# Mutating a minibinder against an OsmC family protein

The target is an OsmC family protein.

Target sequence: MSDSARTQRFGVSATSDSHTKTTVSTRDFEFVVDEPPESGGTDDGPTPVEYLLGSWAGCLNVVAHTVADEYGFDLESVEIDLEGEIDPAKFLGKTEDGRAGYRGIDVTIDVEADADEDTIEAWFAEVEERCPVGDNIQNETPATIDLEY

Starting binder sequence: VSEAEREYRERLAVVERLLAEAGVPRDSPLAVVGYRLAARAADSPNARRAYERIRRILERRIARRR

Structure prediction before any mutation:
């Protein structure tokens, strides 16, 4: 049994530069993850939780255009806003209760499209259904974590 | 008839009723996607979310026609 012919692999490598700054590498790209000064960082890049929202925005944009092409209409503009709230108490070790991550995320997507209302609504239902990053955020994703030392 | 088949038939019946009440033609893209998502909702959480979105859209249209 093999489905490797249809499976694509993605990976990143990361190196700690400081207590808050991380350089991430993937293919020929590098990007910096940091924290703002009020969190003890150097503000040399977005925070980890901001990158999570940005990855979803990027995925929504790709799926939006892919599905629009299948429907045969043009997306003339796409604007995506995501926001969410985190209570840092768990992360900071100030409580044993609660969750460390976003309590919820609100997504707003504004489009200009040359299509009728029924086509736009069908298109977006399919975008929501087919977005890979949205799937990972909104549903459980199996993961393993190994420590080596 | 299994529980899964009964639930599937129920989702299809809901879609058919809402489409008719909202005045949406059966060959509309919205109808086509609605039936497809109703069929997949049991096996895909994303399909279930999208199915519920279609239901809300149709319900709002029905309310606006009154």
């Amino acid at each position: 049994m093999s489905d490797s012919a249809r499976t694509q692999r993605f990976g990143v490598s990361a190196t700690s530069d400081s207590h808050t700054k991380t350089t991430v590498s993937t293919r020929d790209f590098e990007f910096v993850v940091d924290e703002p000064p009020e969190s003890g960082g150097t503000d040399d890049g977005p925070t980890p939780v901001e990158y999570l929202l940005g990855s979803w925005a990027g995925c929504l944009n790709v799926v939006a255009h892919t599905v629009a092409d299948e429907y045969g209409f043009d997306l003339e503009s796409v604007e995506i806003d995501l926001e969410g709230e985190i209570d840092p108490a768990k992360f900071l070790g100030k409580t044993e209760d609660g969750r460390a991550g976003y309590r919820g995320i609100d997504v707003t997507i504004d489009v200009e499209a040359d299509a009728d209302e029924d086509t736009i609504e069908a298109w977006f239902a399919e975008v929501e259904e087919r977005c890979p990053v949205g799937d990972n955020i909104q549903n459980e994703t199996p993961a393993t974590i190994d420590l080596e030392y | 008839v299994s529980e899964a088949e009964r639930e599937y038939r129920e989702r299809l019946a809901v879609v058919e009723r809402l489409l008719a009440e909202a005045g949406v033609p059966r060959d509309s893209p919205l109808a086509v996607v609605g039936y497809r998502l109703a069929a997949r909702a049991a096996d895909s959480p994303n399909a279930r979310r999208a199915y519920e979105r279609i239901r809300r859209i149709l319900e709002r249209r029905i309310a606006r026609r009154r």

Every structure and every change in binding described here is a computed prediction rather than a measurement.

## Trial 1: Positions 36 and 46

The binder takes lysine in place of Arg36 and arginine in place of Asn46, and predicted affinity decreases sharply. In the starting design, Arg36 forms salt bridges with the target's Glu126 and Glu129. Asn46 rests against target Asp135 and hydrogen-bonds to Asn139 and the backbone of Glu129. The variant cannot be placed reliably on the target, and neither mutation can be blamed individually.

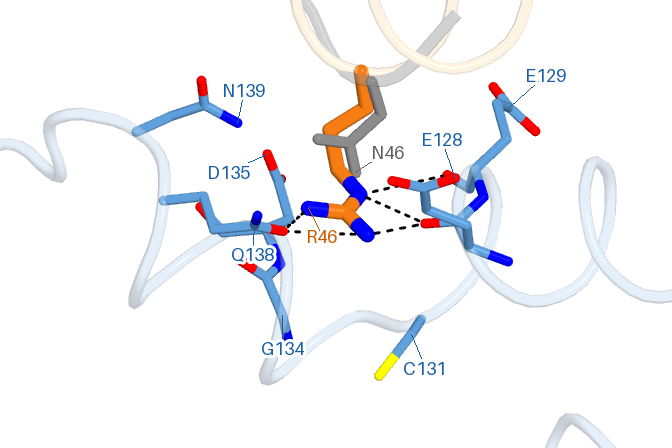
Arginine (orange) in place of binder Asn46 (gray), with target residues in blue, including Glu129, Asp135 and Asn139. The close-ups each come from a single predicted structure, whose polar contacts are dashed; the description keeps to bonds found in a majority of the models.

## Trial 2: Position 46

Arginine in place of the binder's Asn46, now alone, also brings a large predicted loss. No dependable binding arrangement emerges. Asparagine's short amide probably suits the close hydrogen bonding around target Glu129 and Asn139, where a long arginine would be hard to fit.

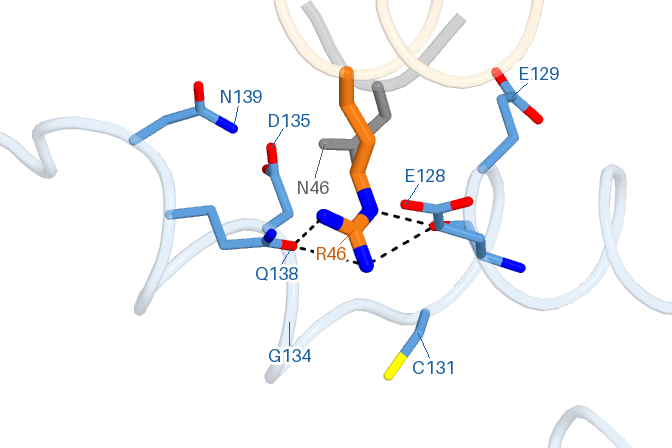
Arginine in place of binder Asn46, with target Glu129, Asp135, Gln138 and Asn139.

## Trial 3: Position 49

Alanine in place of the binder's Arg49 is expected to hurt badly. The arginine hydrogen-bonds to the target's Asn139 and the backbone of Gln138. A methyl group can do neither, which may be why the modelled complex becomes uncertain.

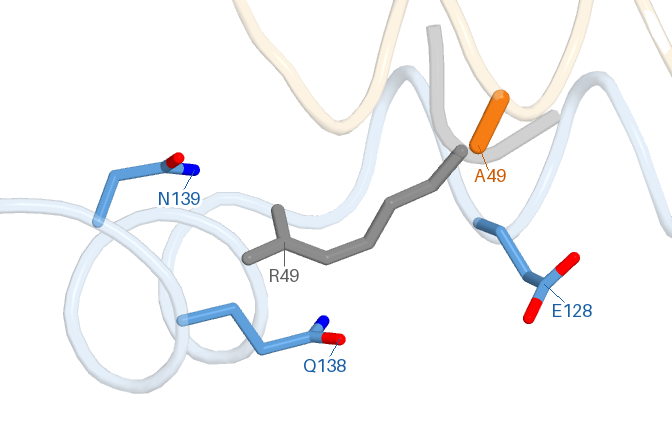
Alanine in place of binder Arg49, with target Glu128, Gln138 and Asn139.

## Trial 4: Positions 53 and 61

With asparagine in place of Arg53 and glutamate in place of Arg61, the binder's predicted affinity falls steeply. Arg53 lies along target Phe124 and Ala125 and pairs with Glu128, while Arg61 pairs with target Glu117 and Asp118. The new contacts are uncertain, but removing positive charges and adding a negative one likely suits this acidic surface poorly.

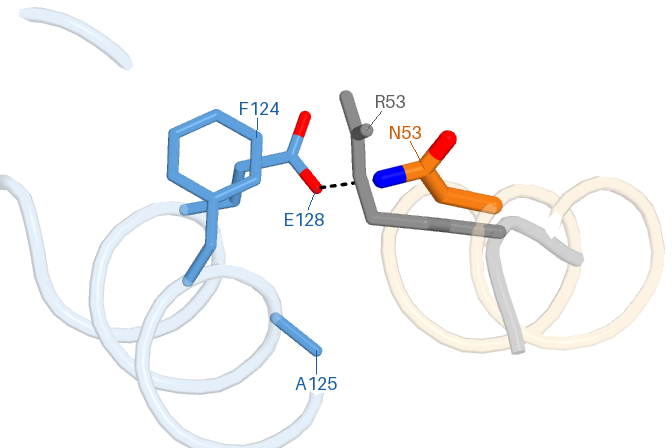
Asparagine in place of binder Arg53, with target Phe124, Ala125 and Glu128.

## Trial 5: Positions 37 and 61

Giving the binder threonine in place of Leu37 and glycine in place of Arg61 is predicted to diminish binding greatly. The variant has no clear position on the target. Threonine may fall short of target Glu129, which leucine touches. Glycine cannot form salt bridges with target Glu117 and Asp118, and it tends to loosen helices.

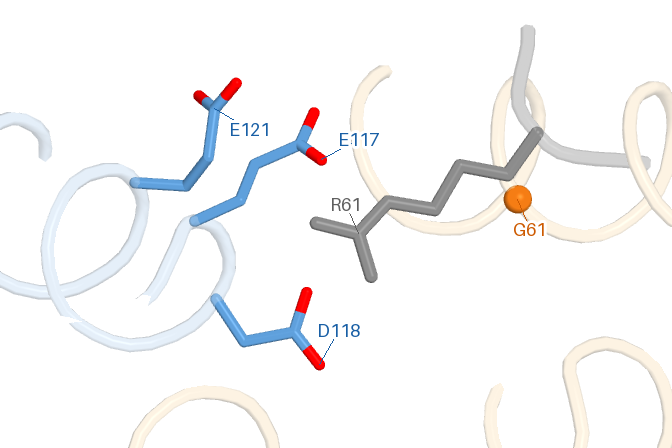
Glycine in place of binder Arg61, with target Glu117, Asp118 and Glu121.

## Trial 6: Positions 36 and 49

Lysine in place of binder Arg36, with serine in place of Arg49, leaves predicted binding much reduced. No trustworthy complex results. Like alanine, serine is probably too short to reach target Gln138 and Asn139, although the lysine's share cannot be separated out.

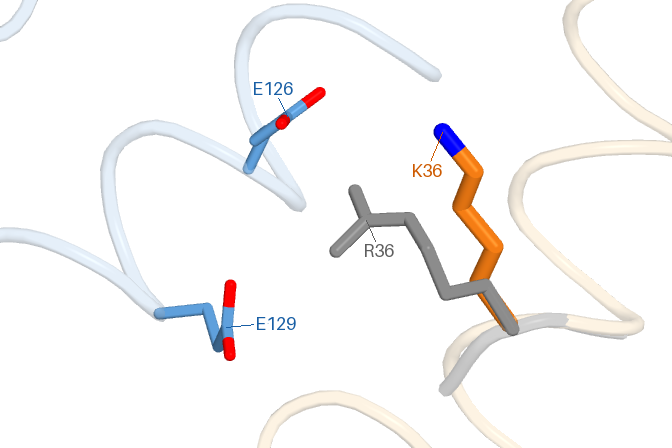
Lysine in place of binder Arg36, overlaid on the working design's pose, with target Glu126 and Glu129.

## Trial 7: Position 53

Lysine in place of the binder's Arg53 is expected to hurt. It keeps the salt bridge to target Glu128 and the contact with Phe124, but no longer touches Ala125. Charge alone seems insufficient here, and arginine's broad, flat tip may cover the target helix better.

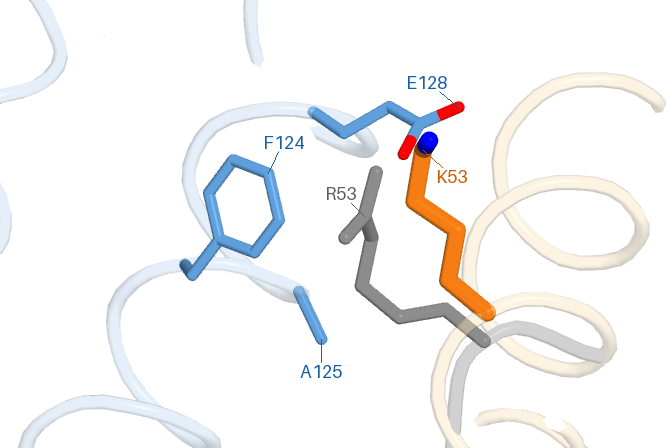
Lysine in place of binder Arg53, with target Phe124, Ala125 and Glu128.

## Trial 8: Position 49

Glutamate in place of the binder's Arg49 produces a large predicted loss. How this variant would sit is unclear. Glutamate's charged side chain cannot donate a hydrogen bond to the backbone of target Gln138, and the nearby target Glu128 may repel it.

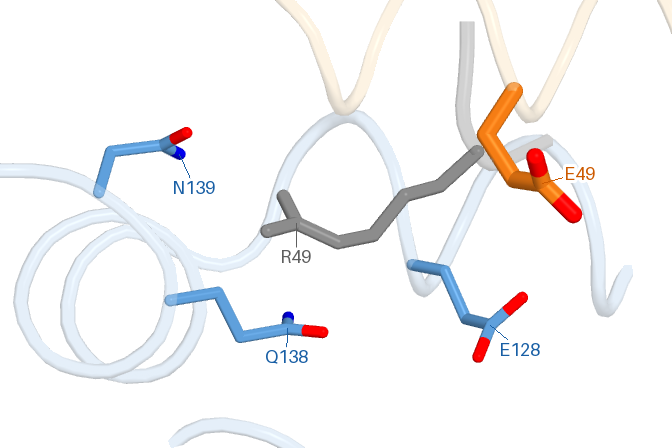
Glutamate in place of binder Arg49, with target Glu128, Gln138 and Asn139.

## Trial 9: Positions 29 and 45

The binder receives leucine in place of Pro29 and threonine in place of Pro45, and predicted affinity decreases markedly. Pro29 touches target Thr119, and Pro45 touches target Asn139. Each sits at the start of a binder helix, where proline's rigidity can set the local shape. With both changed and no reliable complex to inspect, the cause stays open.

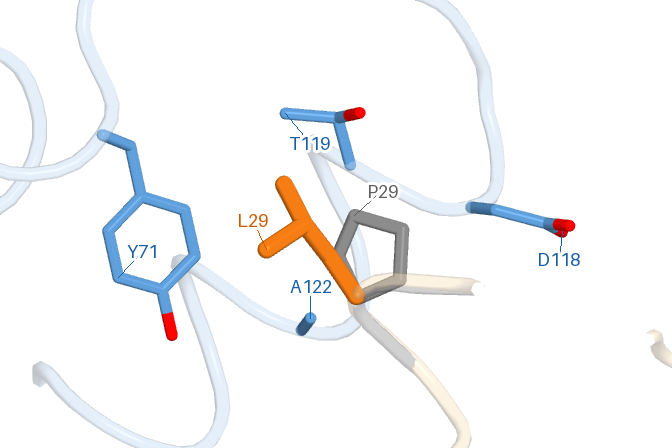
Leucine in place of binder Pro29, with target Tyr71, Asp118, Thr119 and Ala122.

## Trial 10: Positions 49 and 61

With histidine in place of both Arg49 and Arg61 on the binder, predicted binding is reduced. His49 still hydrogen-bonds to target Asn139 but loses the bond to Gln138's backbone. His61 trades the salt bridges with target Glu117 and Asp118 for a hydrogen bond to Glu121. Shorter and mostly uncharged, histidine appears to be only a partial substitute.

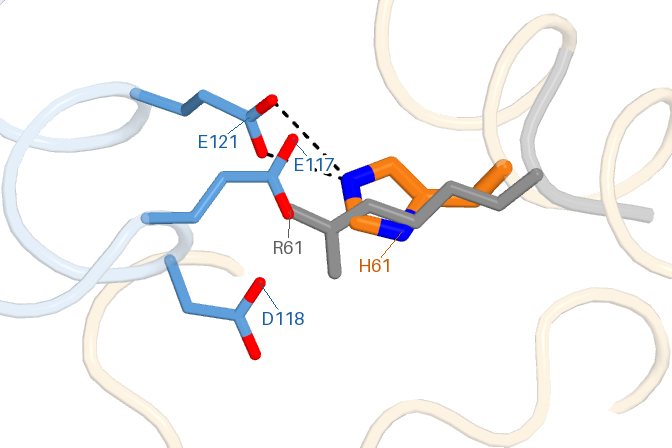
Histidine in place of binder Arg61, with target Glu117, Asp118 and Glu121.

## Trial 11: Position 40

Lysine in place of the binder's Arg40 leaves predicted binding essentially unchanged. The salt bridge to target Glu129 survives, suggesting that either positive side chain serves here. The mutation is not carried forward.

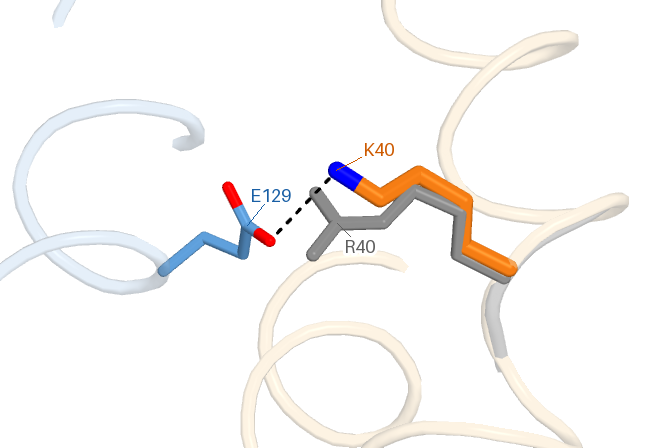
Lysine in place of binder Arg40, with target Glu129.

## Trial 12: Positions 50 and 53

Aspartate in place of binder Ala50, together with glutamine in place of Arg53, is expected to hurt severely. The small Ala50 sits against target Ala125. The variant's placement is uncertain, but aspartate would plausibly push negative charge toward target Glu128 and Glu129 just as Arg53's salt bridge disappears. The starting sequence remains the working design.

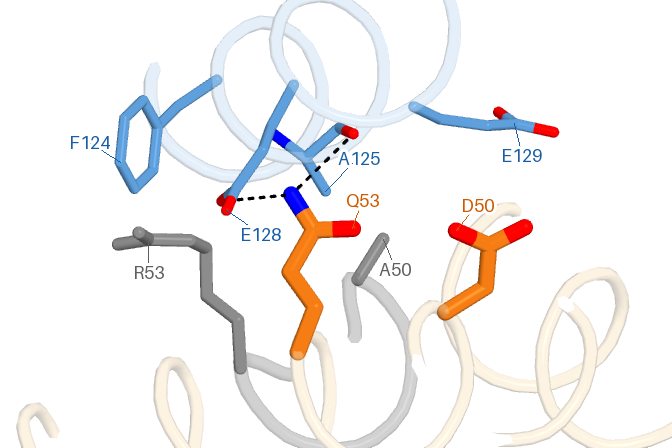
Aspartate in place of binder Ala50 and glutamine in place of Arg53, with target Phe124, Ala125, Glu128 and Glu129.

## Trial 13: Positions 33 and 36

The binder takes isoleucine in place of Val33 and lysine in place of Arg36, and predicted affinity increases. Where valine touches only target Ala122, isoleucine also reaches the aromatic Tyr71 and Trp123. Lys36 hydrogen-bonds to target Tyr71 and keeps the salt bridge to Glu126, though it loses the one to Glu129 and sits near the positive Arg130.

The whole binder shifts, bringing its Val32 against target Tyr71 and giving up some hydrogen bonds elsewhere. Broader nonpolar contact may explain the gain, but neither mutation is tested alone. Both enter the working design.

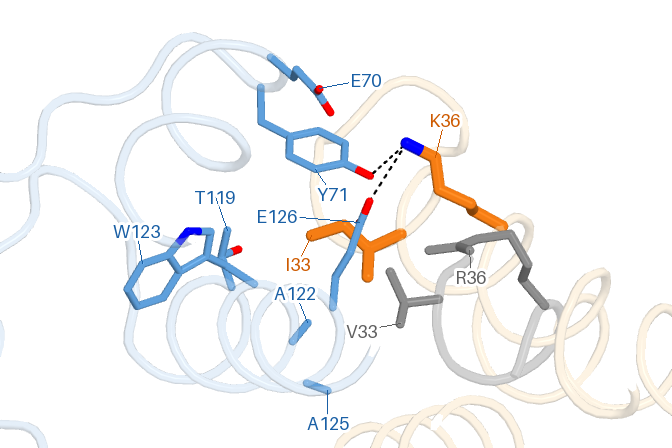
Isoleucine in place of binder Val33 and lysine in place of Arg36, with target Tyr71, Ala122, Trp123 and Glu126.

## Trial 14: Position 29

Isoleucine in place of the binder's Pro29 is predicted to boost binding. In the shifted complex, proline touches target Tyr71, and isoleucine adds Phe73 and Thr119, apparently extending the nonpolar contact made by binder Ile33. The similar leucine in trial 9 came with another mutation and before the shift, so the two are not directly comparable. Ile29 is kept.

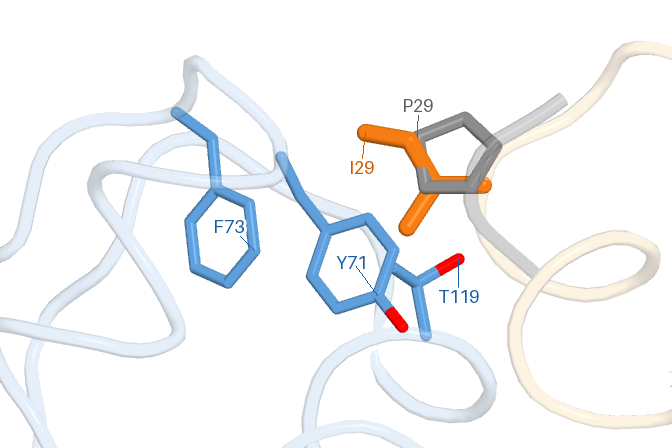
Isoleucine in place of binder Pro29, with target Tyr71, Phe73 and Thr119.

## Trial 15: Positions 33 and 53

Glutamate in place of binder Ile33 and methionine in place of Arg53 cause a large predicted loss. No convincing fit emerges. Glutamate would put a charge against target Tyr71, Ala122 and Trp123, while methionine cannot form a salt bridge with target Glu128. Either could be costly.

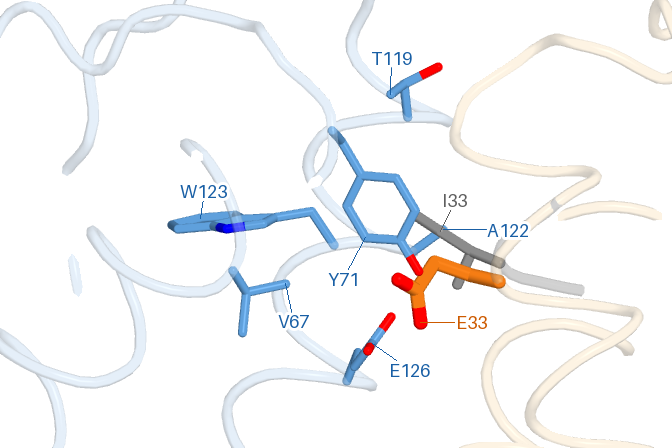
Glutamate in place of binder Ile33, overlaid on the working design's pose, with target Tyr71, Ala122 and Trp123.

## Trial 16: Position 57

With arginine in place of the binder's Ile57, predicted binding is greatly reduced. Isoleucine nestles against target Asp118, Glu121 and Ala122. Arginine gains salt bridges to target Glu117 and Asp118 but loses contact with Ala122. Elsewhere, binder Ile33 parts from target Trp123, and binder Arg61 from target Asp116. The new charge pairs seem unable to make up for the disturbed fit.

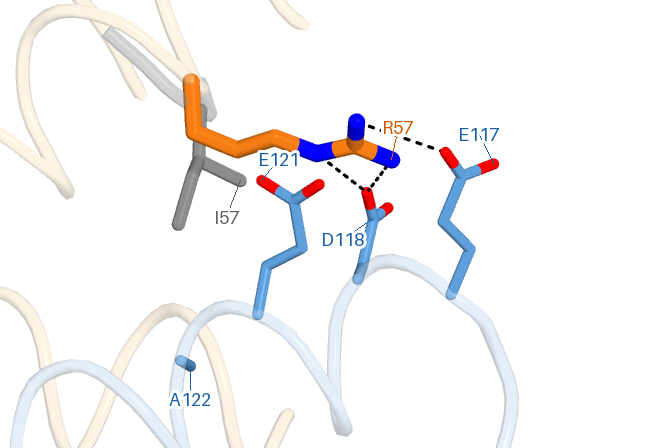
Arginine in place of binder Ile57, with target Glu117, Asp118, Glu121 and Ala122.

## Trial 17: Position 37

Tyrosine in place of the binder's Leu37 is expected to help. In the working design, leucine touches target Ala125 and Glu126. Tyrosine lies against target Glu126 and Glu129 and hydrogen-bonds to the latter, although binder Arg40 loses a salt bridge to Glu126. A ring with a polar tip probably suits glutamates, which offer both a carbon stem and a hydrogen-bond acceptor. Tyr37 is kept.

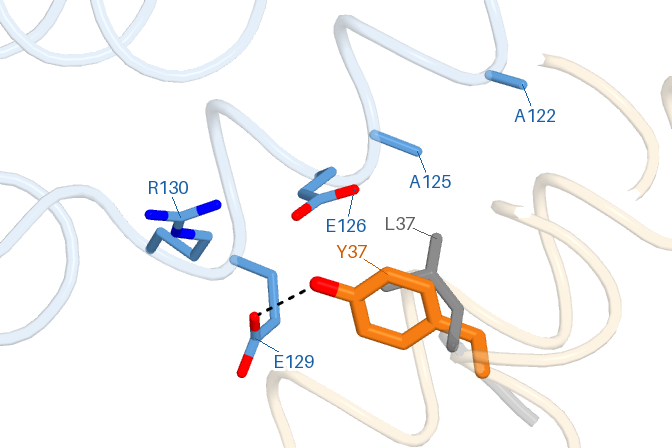
Tyrosine in place of binder Leu37, with target Ala125, Glu126 and Glu129.

## What this target wants from a binder

The best design overall carries Ile29, Ile33, Lys36 and Tyr37, and its predicted binding is greatly improved over the start.

Final binder sequence: VSEAEREYRERLAVVERLLAEAGVPRDSILAVIGYKYAARAADSPNARRAYERIRRILERRIARRR

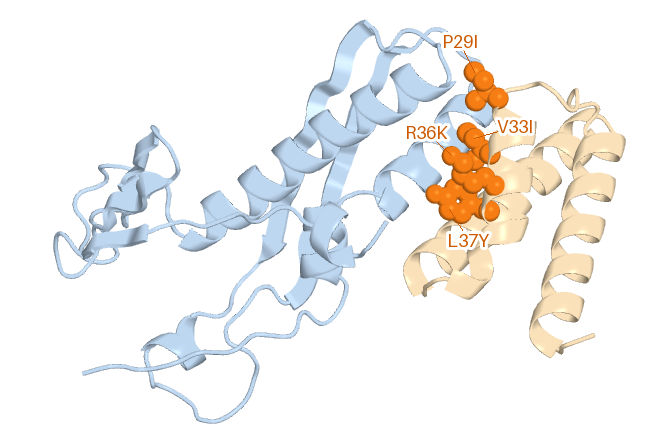
The final complex, with the target in pale blue, the binder in pale orange and the mutated side chains as orange spheres.

On the binder's second helix, the predictions favor branched nonpolar side chains at positions 29 and 33, covering the target patch around Tyr71, Phe73, Ala122 and Trp123. Beside them, a positive residue at 36 and a tyrosine at 37 meet the target's Glu126, with the tyrosine also reaching Glu129. Binder position 40 accepts arginine or lysine.

On the third helix, they favor a compact asparagine at 46 for hydrogen bonds to target Asp135 and Asn139, and a nonpolar isoleucine at 57. Arginine is preferred to lysine at 53, opposite target Glu128, while binder Arg60, Arg61 and Arg64 face the target's acidic Asp116, Asp118 and Glu121. Binder Ala50 probably needs to stay small and uncharged. Binder Arg49 also looks worth keeping, since every variant replacing it loses predicted affinity, though it is not among the final contacts.

The predictions argue against adding acidic residues to the binding face, shortening its arginines, or putting arginine at 46 or 57. Even on this acidic target, positive charge appears to help only where the side chain also fits.